# Substitutions in a minibinder against a carp B30.2/SPRY domain-containing protein

The target is a B30.2/SPRY domain-containing protein from Cyprinus carpio.

Target sequence: FNHCTEEGGRAEESDDEGEMNKKGSFHKTEQNLLEIRCNKSSCCLYLSSAPVTLDPNTANTYLILSGDLTSLTSSETWQQIPDNPERFDEYSCVLGSEGFNSGTHFWDVEVGDNSEWVIGVTTESNQRKGTDFFYTNVWCIWFEDGKYFLQAPEKPNSTFPVKEKLQRVRVELDWDRGKLSFCDPVNNTHLHTITTTFTERVFPLFYTFDGSVPLKILPATVVITTEKTVLHMPR

Starting minibinder: DDDDVTDADLDALDLTDPEALRMRIARREYLWLRDNPDVAERNPEFAKRIMDRHQRDFVEPILARRAAAQ

Folding the sequences together gives this model.
Amino acid sequence: FNHCTEEGGRAEESDDEGEMNKKGSFHKTEQNLLEIRCNKSSCCLYLSSAPVTLDPNTANTYLILSGDLTSLTSSETWQQIPDNPERFDEYSCVLGSEGFNSGTHFWDVEVGDNSEWVIGVTTESNQRKGTDFFYTNVWCIWFEDGKYFLQAPEKPNSTFPVKEKLQRVRVELDWDRGKLSFCDPVNNTHLHTITTTFTERVFPLFYTFDGSVPLKILPATVVITTEKTVLHMPR
Amino acid sequence: DDDDVTDADLDALDLTDPEALRMRIARREYLWLRDNPDVAERNPEFAKRIMDRHQRDFVEPILARRAAAQ
């Protein structure tokens, strides 16, 4: 059986699902391009999604967000903004503007030389006021002092090795299967997968204390691989 | 005083502790503040938040654990 399997996307204007090793490519001018390519061993579906953006109503008062809501840095200067119920008041955290309670989602974060960060997800119900936010309901990797750590509720924290310092981190959420995966999108290296059961909406989570190097959210390219060769999306 | 905490206390933190991330954040922000001493003059409220968090989330838990170990 050499049939391609599609996941989390749709083919648009491309009809190359190839029971043969035919190749098809499709280029369009719209933002939500779907490109299908097949070769003799595999067919893959490439998806692009709208980028994750930051919710400024959740941002701690010591974070600076870019005007397009895709990057964050720490500040020692209090930002004169309201103390909303949804705003973090203790930690320099911010959430993505959209939470998820089904399906597969992904986002890439450029971390560059940022010296201290947390990237992951948290539940809608997690307390954002006070000091207990990180105690539970956070699934993440975090970076400090040149080391990478993994945290998940109900599991021991751990470190994990990385051959080269990460410049980008891809987060992939499969809400339905309870999987949160971290990858290096530069070289397509899998870093870690957390398996859990999500029971409520979760939001992308970002934290940094670095005042000079931002965390920057980029559009993600999801590569869905079956038993055939990976296809690259042209975005 | 025997209440001093050090970088060794940070390095010795048991990662399996569910509070580990909170404790490390508190210590790292404090170390940054120590390395940037003029911040307390420029932004005293910000500096106070860092100092208070360090005391609550790192110093006090470390001291409590030392006392319990004796």

Every structure and binding outcome described here comes from computation, not from experiment.

## Trial 1: E29K and I50V

Against the starting design, which is the first reference, E29K with I50V is predicted to be strongly deleterious. In the reference, binder E29 in helix 2 hydrogen-bonds to target Y207, and both E29 and I50, in helix 4, rest against target F209. The variant cannot be placed reliably, so the charge reversal and the smaller hydrophobic side chain are both suspects.

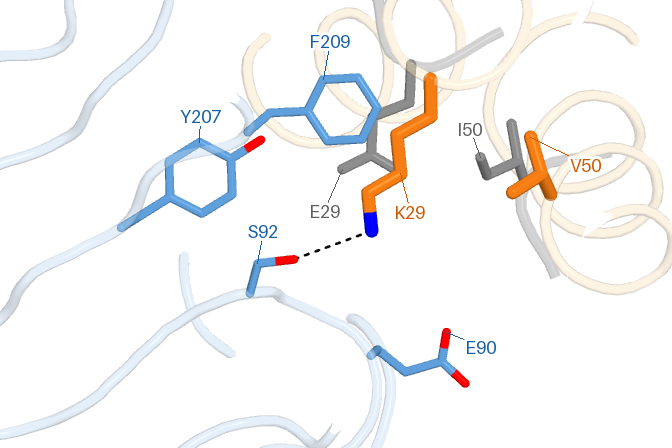
E29K and I50V near target Y207 and F209, with old side chains gray, new ones orange and target residues blue. Each close-up shows one of several predicted models, with close polar atoms joined by dashes; a bond that most other predictions lack is treated as absent in the text.

## Trial 2: E29D

E29D is predicted to impair binding. Aspartate still touches target F209, but loses the hydrogen bond to target Y207 and lies near the like charge of target E116. Keeping the charge is not enough, which suggests that glutamate's extra reach matters.

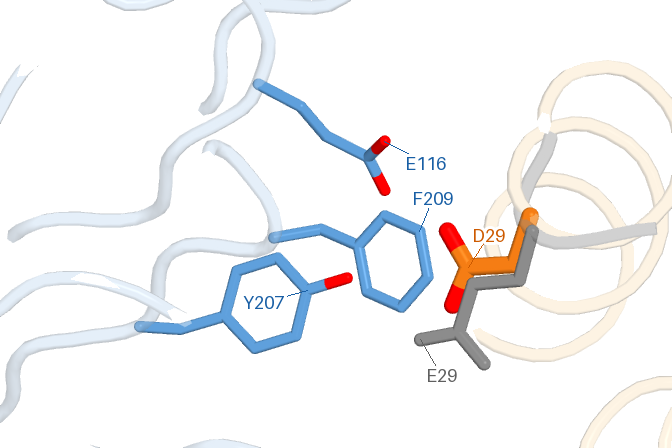
E29D with target E116, Y207 and F209.

## Trial 3: R24Y and N43F

With R24Y and N43F, the modelled interface deteriorates sharply. Binder R24, in helix 2, lies against target W142 and forms a salt bridge with target E144, while the binder's loop residue N43 hydrogen-bonds to target E76. Both polar contacts are put at risk by aromatic rings, but no dependable pose emerges to show which matters.

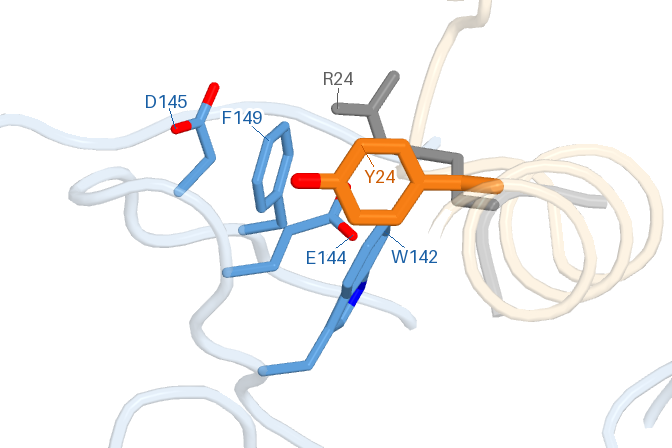
R24Y, laid onto the earlier design's pose, with target W142, E144, D145 and F149.

## Trial 4: R53Q

R53Q is predicted to be neutral, and the reference stays. In binder helix 4, glutamine keeps arginine's hydrogen bond to the backbone of target E90 and replaces the salt bridge with a side-chain hydrogen bond. Elsewhere, binder N43 loses its bond to target E76. A neutral donor appears adequate at position 53.

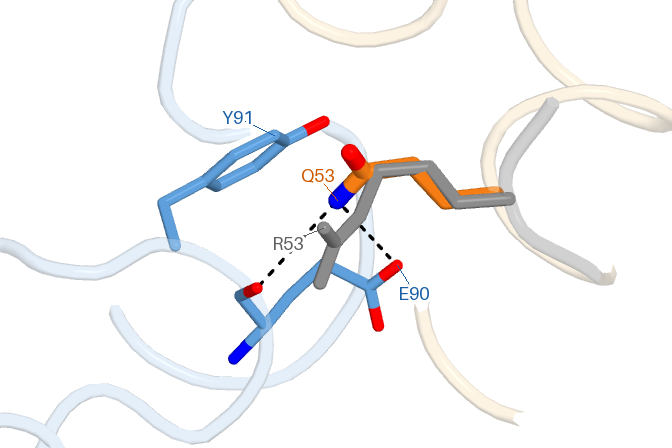
R53Q with target E90 and Y91.

## Trial 5: E45I and R49L

Together, E45I and R49L are predicted to impair binding severely. Position 45 of binder helix 4 only grazes target Y62, before and after. L49 still leans on Y62 but cannot make arginine's hydrogen bonds to the backbone of target D89 and E90. Binder R28 also loses its salt bridge to target E144. The lost polar contacts are a plausible cause, though neither substitution is tested alone.

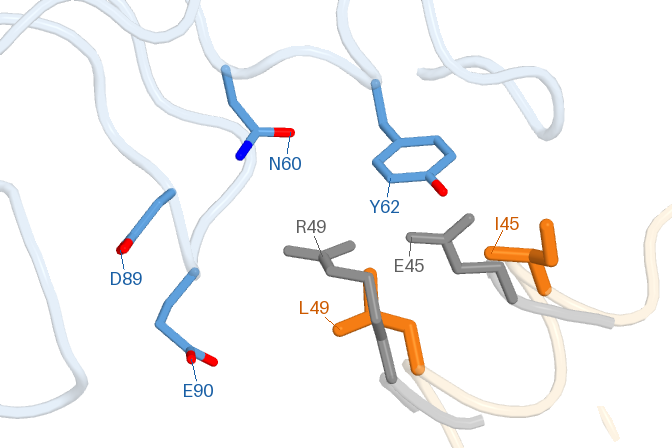
R49L and E45I with target N60, Y62, D89 and E90.

## Trial 6: N43S

The modelled interface improves with N43S, which becomes the reference. Serine keeps the hydrogen bond to target E76 while giving up asparagine's packing against it. A compact donor may fit this binder loop more easily, although the contacts alone do not explain the gain.

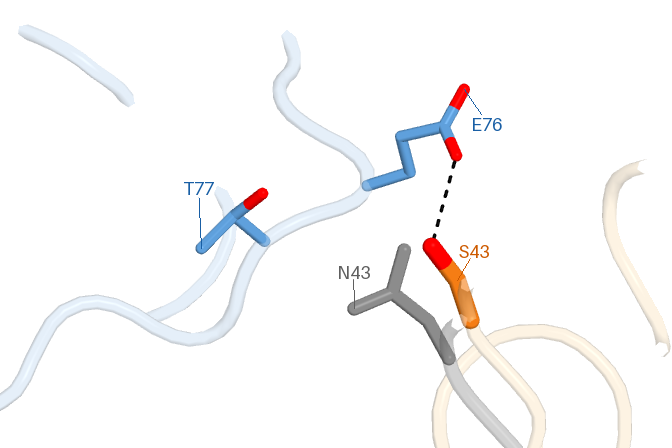
N43S with target E76 and T77.

## Trial 7: D17L and I25W

Combining D17L with I25W is predicted to be highly deleterious. The binder's loop residue D17 only brushes target N157, whereas I25, in helix 2, nestles among target Y91, F134 and Y207. Tryptophan may be too large for this aromatic pocket, but without a credible pose D17L cannot be ruled out.

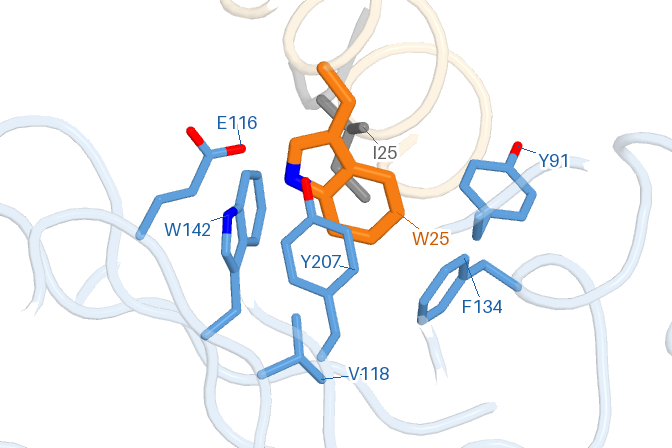
I25W with target Y91, E116, V118, F134, W142 and Y207.

## Trial 8: R24Y

R24Y alone is predicted to impair binding greatly. In the current reference, binder R24 lies along target E144 and F149 and forms a salt bridge with E144. Tyrosine offers neither the charge nor the flexible reach, and the variant has no reliable placement. This substitution could therefore account for trial 3 without any contribution from N43F.

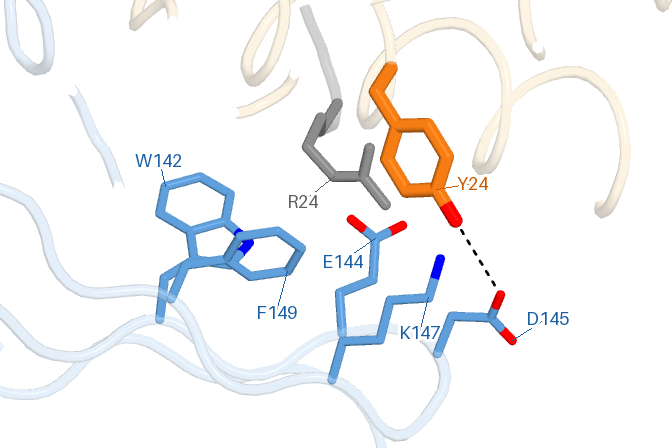
R24Y with target W142, E144, D145, K147 and F149.

## Trial 9: F46H and R56S

The modelled interface deteriorates when F46H and R56S are made in helix 4. Binder F46 spans target Y62, E76 and F209; histidine keeps only Y62, adding a hydrogen bond through its own backbone. S56 gives up arginine's salt bridge to target E90 and its contact with target T131. Other contacts shift, including a new salt bridge from binder R28 to target E116, but apparently do not make up for the losses.

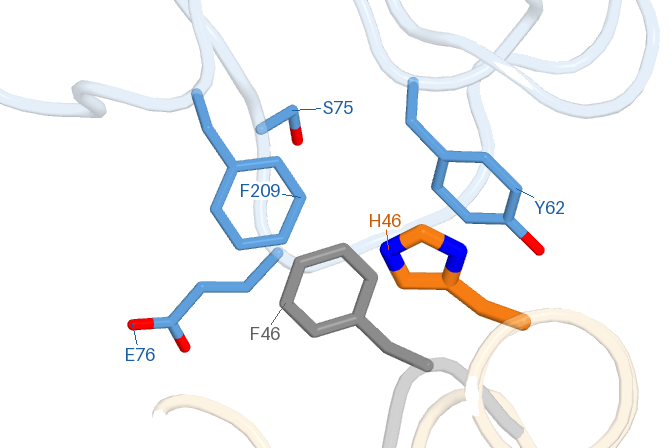
F46H with target Y62, S75, E76 and F209.

## Trial 10: R42S and S43T

R42S with S43T leaves predicted binding about the same, so the reference is retained. Binder position 42, in helix 3, loses its salt bridge to target E76, and T43 touches E76 without serine's hydrogen bond. These polar contacts seem dispensable, unless the substitutions have offsetting effects.

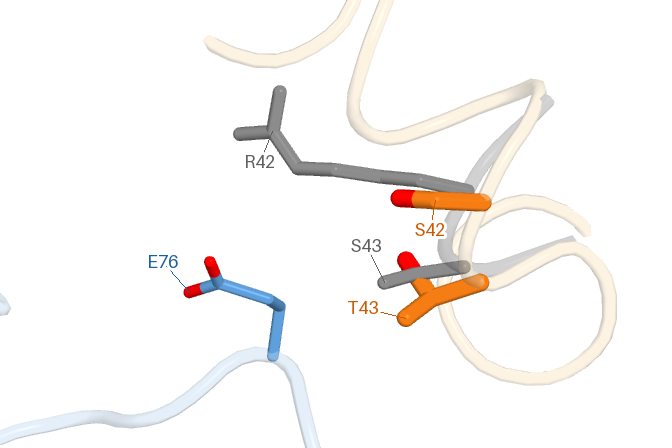
S43T and R42S with target E76.

## Trial 11: E29Q and R49H

The pair E29Q and R49H is predicted to be deleterious. Binder Q29 preserves the contacts with target Y207 and F209. Binder H49 lies against target Y62 and E90 and still bonds to the E90 backbone, but no longer to that of target D89. As in trial 5, arginine's reach may be missed, though the lost charge at position 29 could also contribute.

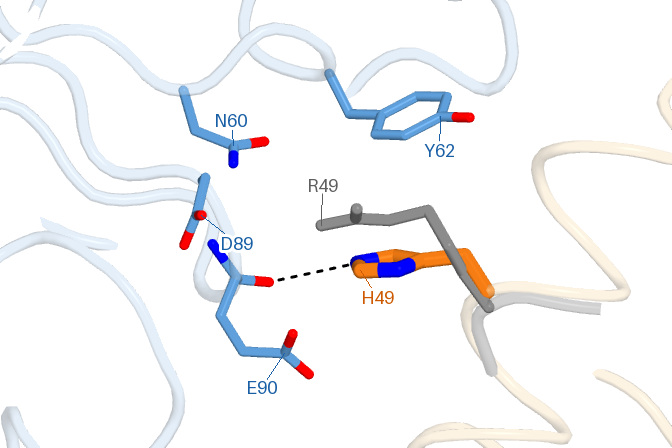
R49H with target N60, Y62, D89 and E90.

## Trial 12: R53Y

Binding is predicted to suffer with R53Y. Binder Y53 touches and hydrogen-bonds to target E90, but loses both the salt bridge and the bond to its backbone. Easing a like-charge approach between binder D57 and E90 does not compensate. Since glutamine kept the backbone bond and was tolerated, that bond may matter more than the charge.

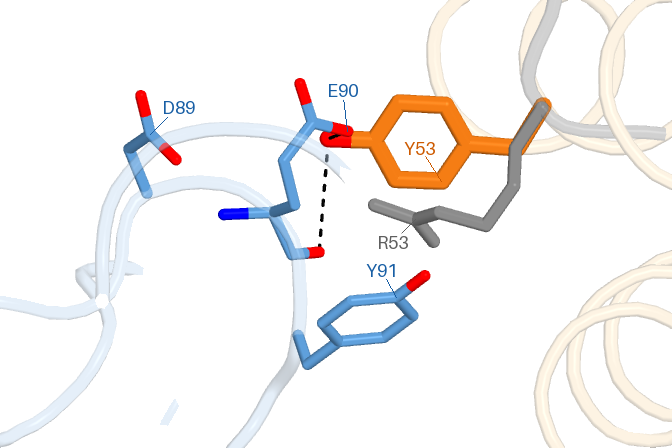
R53Y with target D89, E90 and Y91.

## Trial 13: L21T

L21T is predicted to be neutral and is not carried forward. In binder helix 2, threonine retains leucine's contacts with target F134 and W142 and turns the contact with target Q151 into a hydrogen bond. That gain may offset losses elsewhere: binder I25 and E29 lose their packing and hydrogen bond, respectively, with target Y207, and binder R56 leaves target T131.

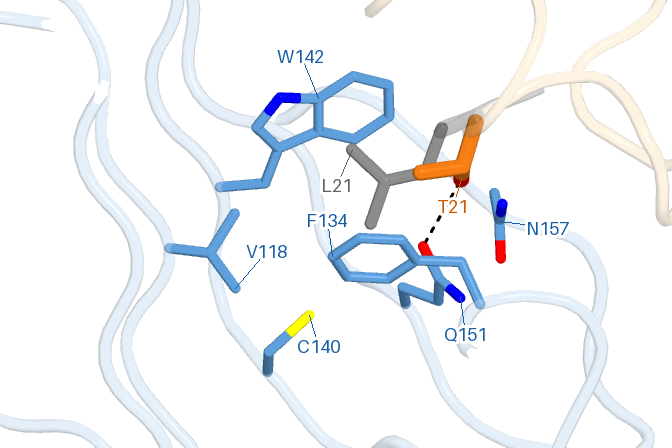
L21T with target V118, F134, C140, W142, Q151 and N157.

## Trial 14: R24K and V39L

R24K with V39L is predicted to be strongly deleterious. In the reference, binder R24 pairs with target E144, and V39, in binder helix 3, rests on target E76. The variant yields no trustworthy pose. Lysine keeps the charge, so arginine's broad guanidinium group may be needed, but the bulkier L39 could equally be responsible.

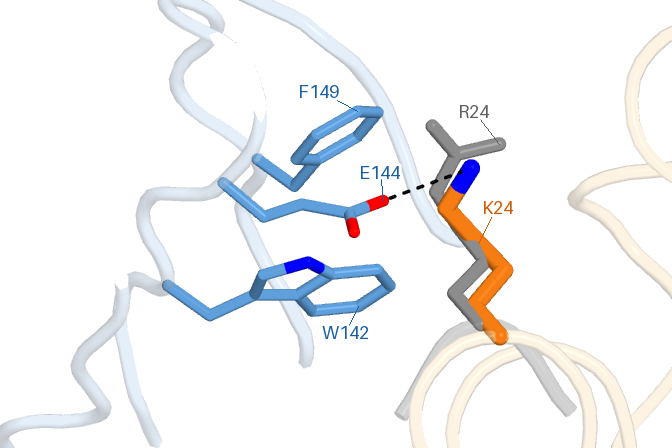
R24K with target W142, E144 and F149.

## Trial 15: E19R and I25L

E19R with I25L is predicted to improve binding, and both join the reference. In binder helix 2, R19 lies against target Y135 as glutamate did, while L25 keeps target F134 and Y207 and exchanges target Y91 for E116. Binder R22 gains contact with F134. Binder D57 escapes the like charge of target E90, although binder R24 and E29 now approach like charges at target K147 and E116. Leucine's shape may suit the pocket, or the added positive charge may suit nearby acidic residues; the trial cannot separate them.

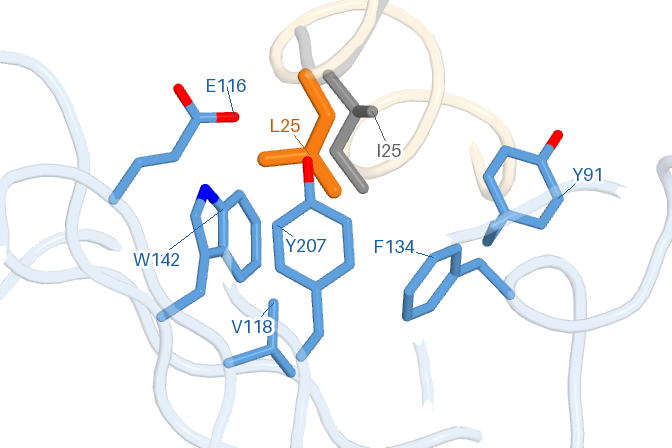
I25L with target Y91, E116, V118, F134, W142 and Y207.

## The resulting design

The best design carries E19R, I25L and N43S. It is predicted to bind far better than the starting design, with a confidently modelled interface.

Final sequence: DDDDVTDADLDALDLTDPRALRMRLARREYLWLRDNPDVAERSPEFAKRIMDRHQRDFVEPILARRAAAQ

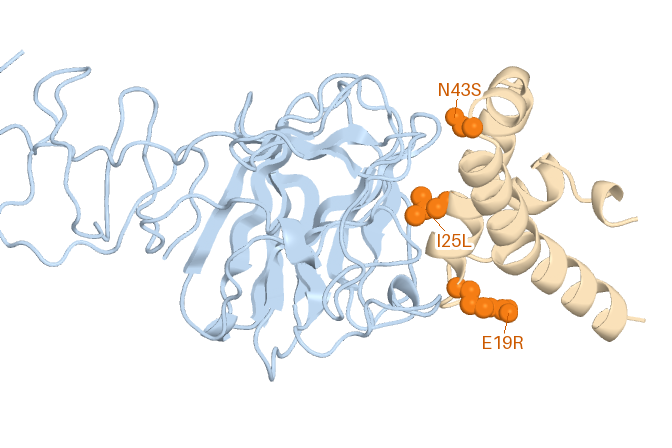
The final complex, with the target pale blue, the binder pale orange and side chains that differ from the start as orange spheres.

## What this target wants from a binder

The predictions favor moderately sized hydrophobic side chains against the target's aromatic residues: binder L25 on F134 and Y207, and binder F46 and I50 on F209. Binder position 21, against target F134 and W142, accepts leucine or threonine.

They also favor long polar side chains at particular sites: binder R24 for target E144, binder E29 for target Y207, and binder R49 for the backbone of target D89 and E90. Binder position 53 suits a flexible donor to that E90 backbone, either arginine or glutamine. Near target E76, serine is preferred to asparagine at binder position 43, while the salt bridge from binder R42 seems optional.

The clearest substitutions to avoid, each predicted to be deleterious alone, are R24Y, E29D and R53Y. Lysine at 24, tryptophan at 25, and the replacements tried at 46, 49, 50 and 56 also warrant caution, though their evidence comes only from paired substitutions.